# Minibinder mutations against a sigma factor-like helix-turn-helix DNA-binding protein

Target sequence: MKQKIEDIKAFIKYYSRLNIEEKSIELEDDIDTFFSTNNIDNHYTINEHIDDIAYMNELLYLAEAVGTDKEFYIFYLMSEGRTLEEVGKVFSLSRERVRQVYDDVIIKIINKQ

Starting binder: MSELQKLLNEVFFIMVKLARPSISEEKAEEEAEKLQKLRDKFPPPYREAIDKLSKMSPEEAKREGIRILFRLAEEVEEEEEEEEEEEQ

This is the structural model for those sequences.
């Protein structure tokens, strides 16, 4: 059980980093788009990550099914690569309380799988 | 509750619904319209970003909405800190 929780957390952290290059879309409209991150490595990664995308979608559907709106949205924001501290600001919760909720949602997901 | 905190709460509930993987296209359009109606309540720097949301793909718009939400949350925190300092 503990190992399954850590495996899911590791996957989410890995998955959230796959989208780092997309935040530069607003920077592409300038003259240096060819010099900037062409995202070649990230673009071909999309084809290699079809199974990862499907798995993350499965996790999101499970989180919606097992959690309250608050629990689901905490999980969702973590899947988007936000820190526990950032999420806590939105919910007016301490970093530790957000971590506890995140862990609890993951446990519920594992039990539902 | 400050006006900025009220705006943060309204945006938060919209974003929660938009993030649901089960959301229908009809419901997503309804929630996006609610967000557009809040445009003039945002501080001026945000309004251009709100206008751009309707031109983005759904996935890009969700990510931009998250960025807006977190910047609002940070500003609410900064506003509260400034008020506490002024009361000294």
């Amino acid at each position: 059980m503990k190992q399954k929780i850590e495996d899911i957390k590791a996957f989410i952290k890995y998955y959230s980093r796959l989208n780092i290059e997309e935040k530069s879309i607003e920077l592409e409209d300038d003259i240096d788009t060819f010099f900037s991150t062409n995202n070649i490595d990230n673009h071909y990664t999309i084809n290699e990550h079809i199974d990862d995308i499907a798995y993350m979608n499965e996790l999101l559907y499970l989180a919606e099914a097992v959690g309250t709106d608050k629990e689901f949205y905490i999980f969702y924001l973590m899947s988007e690569g936000r820190t526990l501290e950032e999420v806590g600001k939105v919910f007016s919760l301490s970093r530790e309380r957000v971590r506890q909720v995140y862990d609890d949602v993951i446990i519920k997901i594992i039990n539902k799988q | 509750m400050s006006e900025l905190q009220k705006l943060l709460n309204e945006v938060f509930f919209i974003m929660v619904k938009l993030a649901r993987p089960s959301i229908s296209e009809e419901k997503a359009e309804e929630e996006a319209e609610k967000l557009q109606k809040l445009r003039d309540k945002f501080p001026p720097p945000y309004r251009e970003a709100i206008d751009k949301l309707s031109k983005m793909s759904p996935e890009e718009a969700k990510r931009e909405g998250i960025r807006i939400l977190f910047r609002l949350a940070e500003e609410v925190e900064e506003e509260e800190e400034e008020e506490e300092e002024e009361e000294q």

All structures and binding outcomes here were predicted from computer models, not measured.

## The binder's helices and the loop after helix 1

Round 1. Valine in place of Ile66 with methionine in place of Ala73 produced much looser predicted binding than the starting binder, the current lead. In the binder's helix 4, Ile66 had rested on the target's Tyr76, Leu77 and Glu80, and Ala73 on its Val90. The variant could not be placed reliably, leaving lost packing and crowding as untested explanations.

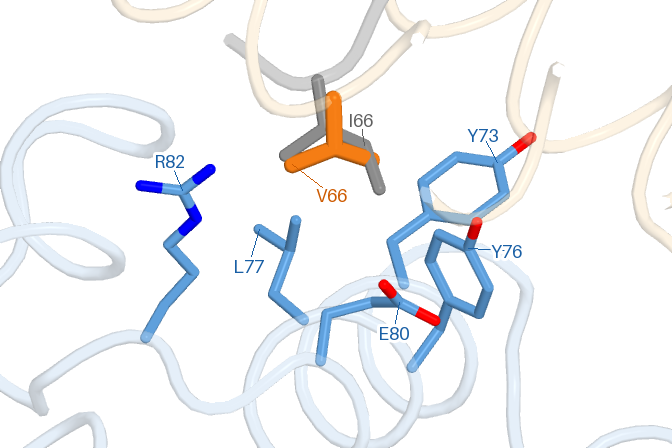
Valine in place of Ile66 near the target's Tyr76, Leu77 and Glu80, with the old side chain gray, the new one orange and target residues blue. Dashes in these pictures mark polar contacts in a single prediction; only those that persist from model to model count as bonds in the text.

Round 2. With isoleucine in place of Ala19 and tyrosine in place of Ser22, predicted binding weakened sharply. Ala19, in helix 1, had nestled against the target's Phe72, Tyr73 and Tyr76, while Ser22, in the following loop, hydrogen-bonded to its Glu64. No dependable pose emerged, and either larger side chain might have lacked room.

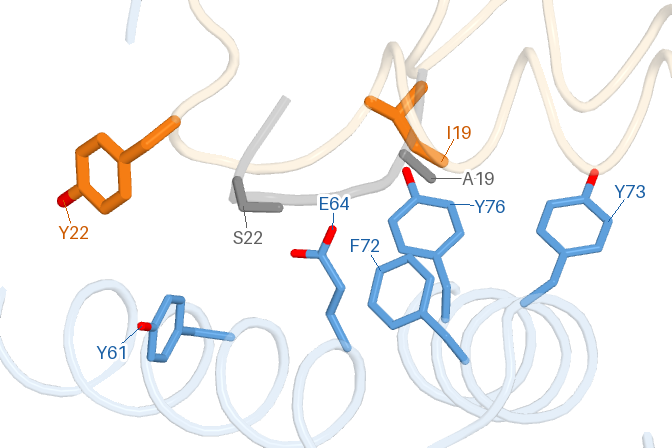
Isoleucine in place of Ala19 and tyrosine in place of Ser22, with the target's Glu64, Phe72, Tyr73 and Tyr76.

Round 3. The variant with asparagine in place of Phe12 looked, in the model, like a far worse binder than the current lead. Phe12, in helix 1, had covered the target's Tyr73, Val90 and Phe91. The new pose was uncertain, but a polar amide probably suited that greasy patch poorly.

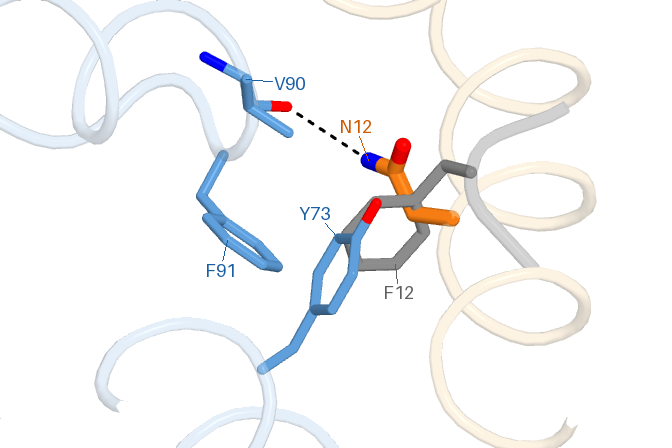
Asparagine in place of Phe12, beside the target's Tyr73, Val90 and Phe91.

Round 4. Glutamine in place of Arg20 with phenylalanine in place of Leu69 came out far behind the current lead in the prediction. The loop's Arg20 had leaned on the target's Glu64 and formed a salt bridge with its Asp69; helix 4's Leu69 had met its Tyr73 and Val90. No trustworthy pose was found, and the effects of lost charge and added bulk could not be separated.

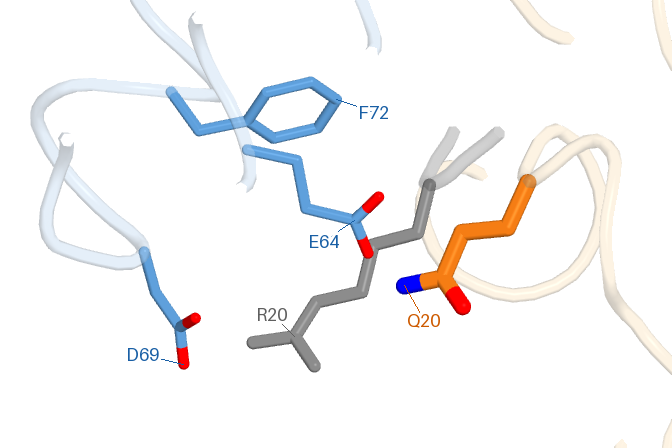
Glutamine in place of Arg20, overlaid on the earlier design's pose, near the target's Glu64 and Asp69.

Round 5. The binder bearing asparagine in place of Arg20 was predicted to underperform the current lead by a wide margin. This mutation alone left the pose in doubt. Short and neutral, asparagine could not replace the salt bridge to the target's Asp69, suggesting that this acidic spot favored a long, positive side chain.

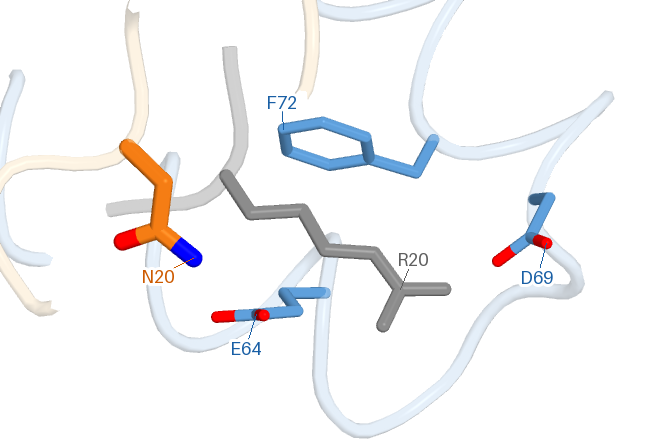
Asparagine in place of Arg20, overlaid on the earlier design's pose, near the target's Glu64 and Asp69.

## Binder positions 12, 13 and 70

Round 6. Glutamate in place of Phe12 with tryptophan in place of Phe70 gave much looser computed binding than the current lead. Phe70, in helix 4, had spanned the target's Leu77, Arg82, Glu86, Val87 and Val90. The variant found no convincing placement. A charge against the target's Val90 and Phe91, an oversized ring, or both could have been responsible.

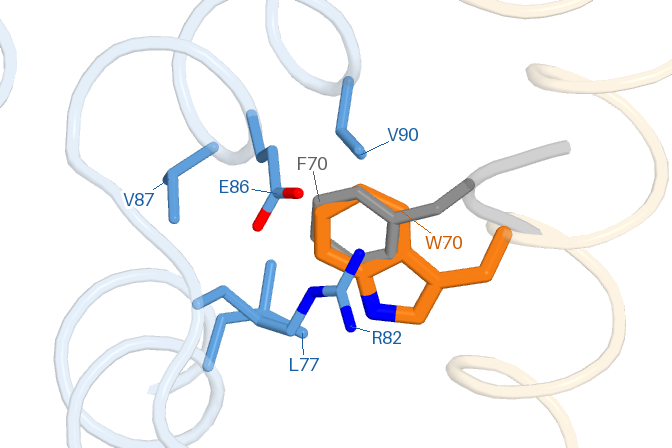
Tryptophan in place of Phe70, among the target's Leu77, Arg82, Glu86, Val87 and Val90.

Round 7. With valine in place of Phe12, predicted binding improved greatly, and this variant became the current lead. Valine kept the contact with the target's Phe91 but no longer reached its Tyr73 or Val90, and the binder's Ile66 lost touch with the target's Leu77. These losses did not explain the gain. Given the asparagine and glutamate variants, the position seemed to favor a side chain that was both compact and nonpolar.

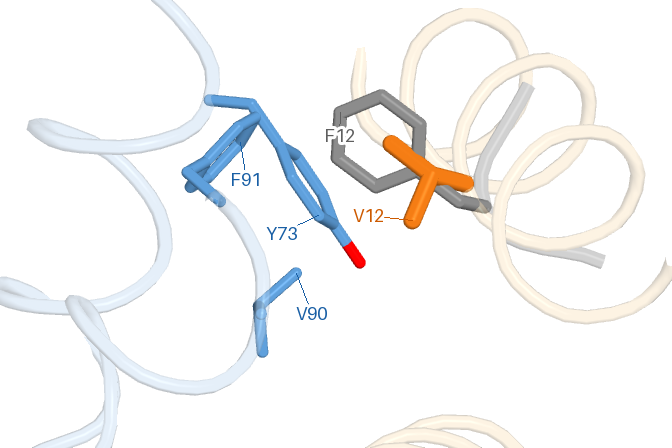
Valine in place of Phe12, beside the target's Tyr73, Val90 and Phe91.

Round 8. The variant with glutamate in place of Phe13 and valine in place of Phe70 looked like a better binder than the current lead in the model, and both mutations were carried forward. Position 13, in helix 1, had no lasting target contact before or after. Val70 retained only the target's Glu86, while the binder's Ile66 regained the target's Leu77 and added its Arg82. Removing the ring may have let Ile66 settle in, although neither mutation could be credited alone. The binder's Glu59 also came near the target's Glu80, a potentially repulsive pairing.

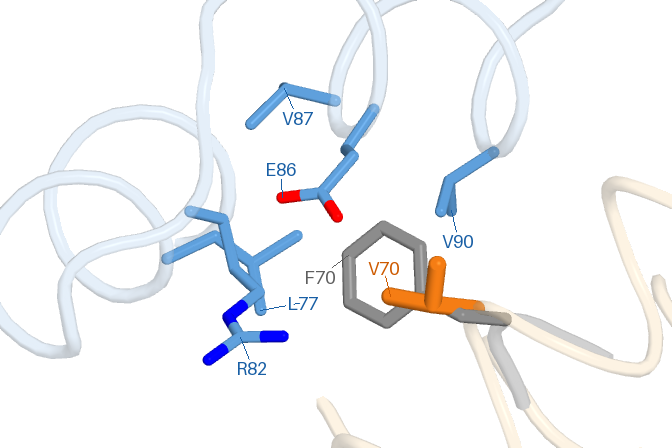
Valine in place of Phe70, with the target's Leu77, Arg82, Glu86 and Val90.

## Helix 4 near the target's Ile20 and Glu80, and helix 1's position 13

Round 9. Leucine in place of Glu60 was computed to fall far behind the current lead. Glu60, in helix 4, had lain against the target's Ile20, whereas leucine held no stable contact. The binder shifted: its Val12 and Val16 picked up new partners, but its Met15 left the target's Tyr73, and its Ala19 left the target's Phe72 and Tyr76. Why this mutation should disturb helix 1 was unclear.

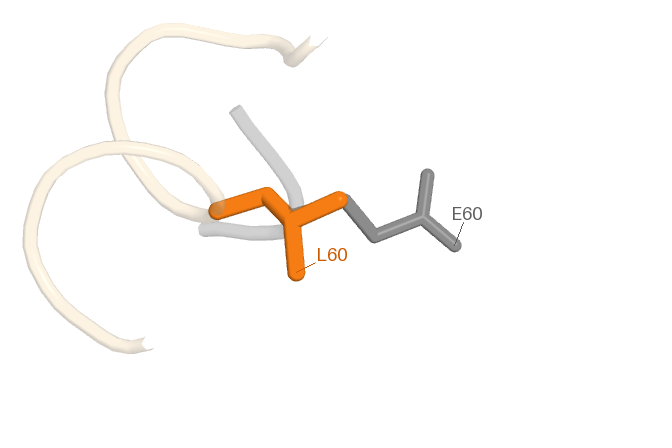
Leucine in place of Glu60, with the old binder overlaid on the new pose and no target residue near enough to draw.

Round 10. The binder bearing valine in place of Arg63 and isoleucine in place of Leu69 underperformed the current lead in the prediction. Val63, in helix 4, lost arginine's contact with the target's Ile20, while Ile69 still met the target's Tyr73 and Val90. The binder's Arg20 gained a salt bridge to the target's Glu64, but its Glu74 stopped packing against the target's Lys89. Shorter reach at position 63 was a plausible cause, though not an isolated one.

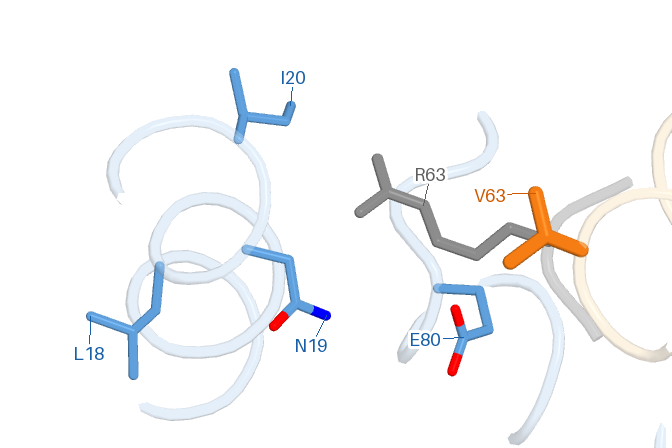
Valine in place of Arg63, near the target's Ile20 and Glu80.

Round 11. Arginine in place of Glu13 produced predicted binding about equivalent to that of the current lead, which was retained. Neither residue engaged the target consistently, so the sign of the charge here seemed to matter little.

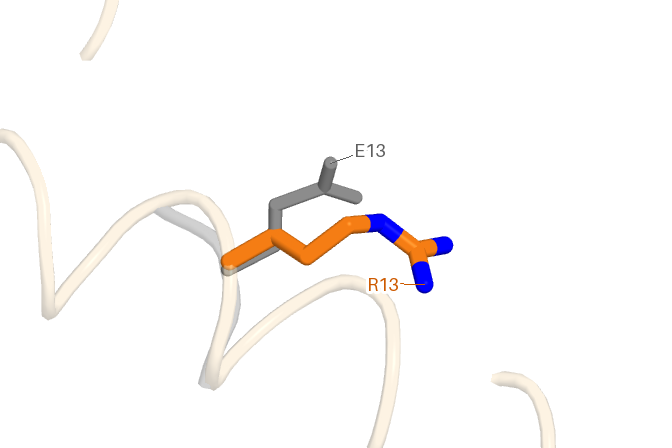
Arginine in place of Glu13, with no target residue near enough to draw.

Round 12. With tyrosine in place of Lys62, modelled binding weakened. Lys62, in helix 4, had lain along the target's Tyr76 and Glu80, forming a salt bridge with the latter. Tyrosine only grazed Tyr76, and the binder's Arg67 came close to the target's similarly charged Arg82. Losing the salt bridge probably contributed to the decline.

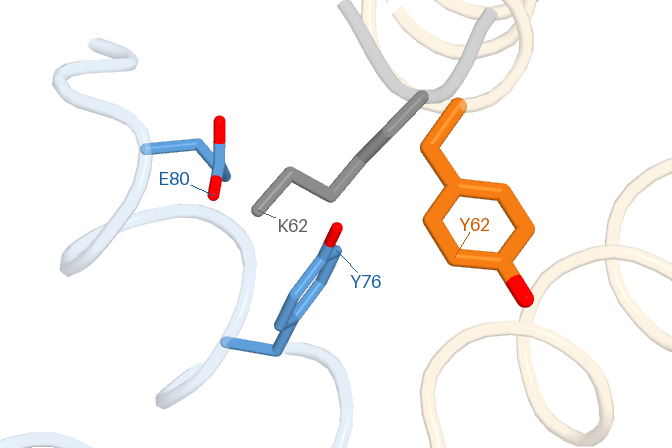
Tyrosine in place of Lys62, beside the target's Tyr76 and Glu80.

## Around the target's Tyr73 and Tyr76

Round 13. The variant with glutamine in place of Val16 looked like neither a better nor a worse binder in the model, and the current lead stayed. Like valine, glutamine rested on the target's Asp69 and Tyr73, so this helix 1 site apparently tolerated a flexible polar side chain. Gains elsewhere, including a salt bridge from the binder's Arg20 to the target's Glu64, brought no net benefit.

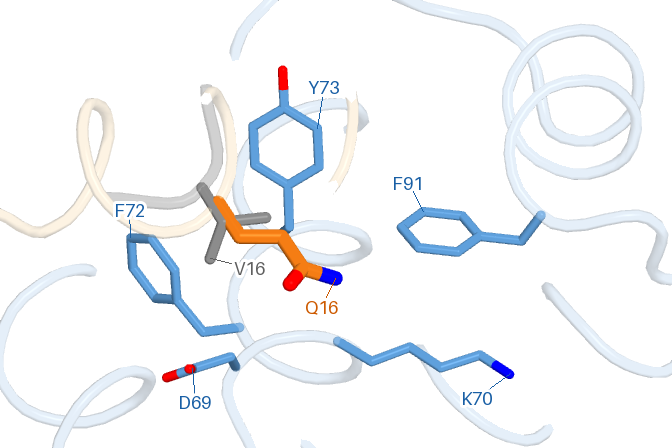
Glutamine in place of Val16, near the target's Asp69 and Tyr73.

Round 14. Histidine in place of Ser22 with tyrosine in place of Ile66 came out far behind the current lead in predicted binding. Histidine only brushed the target's Glu64, losing serine's hydrogen bond. Tyr66 kept the target's Leu77 and Arg82, hydrogen-bonding to the latter, but gave up its Tyr76 and Glu80. The pose moved, and the binder's Met15 and Ala19 lost the same aromatic contacts as in round 9. Either ring might have displaced the binder.

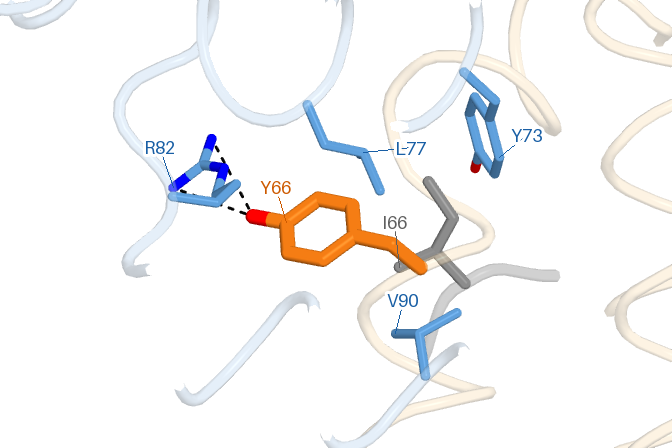
Tyrosine in place of Ile66, with the old binder overlaid on the new pose, near the target's Leu77 and Arg82.

Round 15. The binder bearing tyrosine in place of Arg63 was expected to underperform the current lead badly. Tyrosine abandoned the target's Ile20 and scarcely reached its Tyr76. The binder's Met15, Ala19 and Pro21 also lost the target's Tyr73, Phe72 and Leu60, respectively. Together with round 10, this suggested that arginine's long, flexible chain or its charge mattered here.

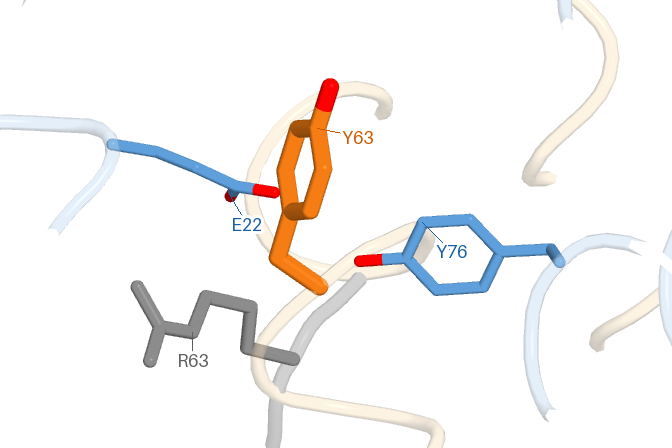
Tyrosine in place of Arg63, with the old binder overlaid on the new pose, near the target's Glu22 and Tyr76.

Round 16. Tyrosine in place of Val16 produced much looser predicted binding than the current lead. The ring kept the target's Asp69 and Tyr73 and added its Lys70 and Phe91, but the binder moved, again pulling its Met15 and Ala19 from aromatic partners. Since glutamine had been tolerated, rigid bulk was the likelier problem than polarity.

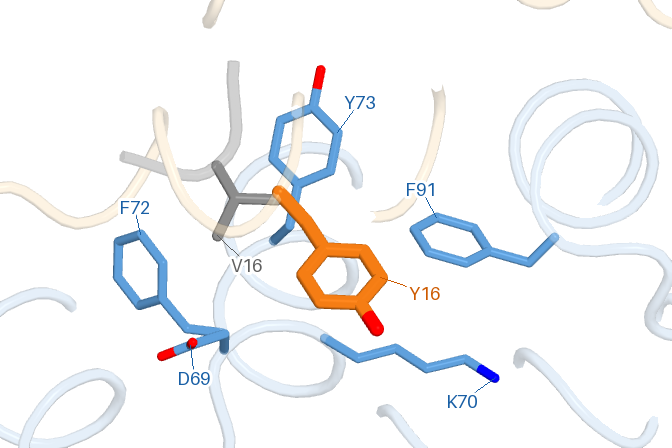
Tyrosine in place of Val16, among the target's Asp69, Lys70, Tyr73 and Phe91.

## The whole interface

The best design came from round 8 and carried Val12, Glu13 and Val70. Its interface was modelled with confidence, and it was predicted to bind far better than the starting binder.

Final binder: MSELQKLLNEVVEIMVKLARPSISEEKAEEEAEKLQKLRDKFPPPYREAIDKLSKMSPEEAKREGIRILVRLAEEVEEEEEEEEEEEQ

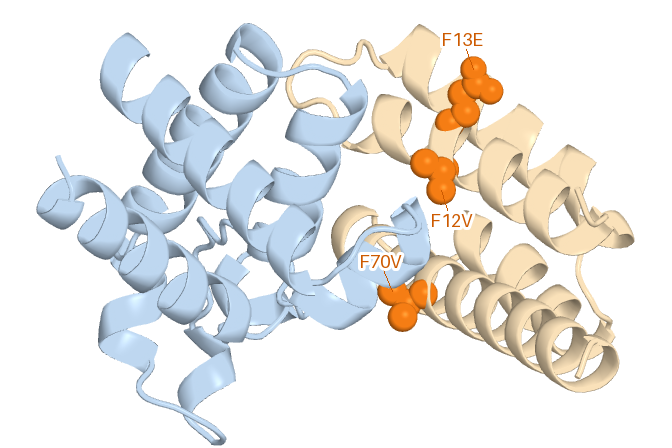
The final complex, with the target pale blue, the binder pale orange and side chains that differ from the start as orange spheres.

The predictions favored keeping the binder's Met15 and small Ala19 seated on the target's aromatic patch of Phe72, Tyr73 and Tyr76, with Ile66 and Leu69 supplying aliphatic packing from helix 4. In the binder's loop, they favored positive Arg20 opposite the target's Asp69, with Pro21 against its Tyr61 and Ser22 hydrogen-bonded to its Glu64. Along helix 4, they favored positive Lys62 opposite the target's Glu80, and Glu60 and Arg63 beside its Ile20. The binder's Glu74 and Glu77 formed salt bridges with the target's Lys89 but were never varied.

Compact, nonpolar valine was preferred at binder position 12 and, less certainly, at 70. Position 16 accepted valine or glutamine, and position 13 either charge. The predictions argued against polar residues at 12, neutral ones at 20, tyrosine at 16, 62 or 63, and new contacts gained at the cost of unseating helix 1.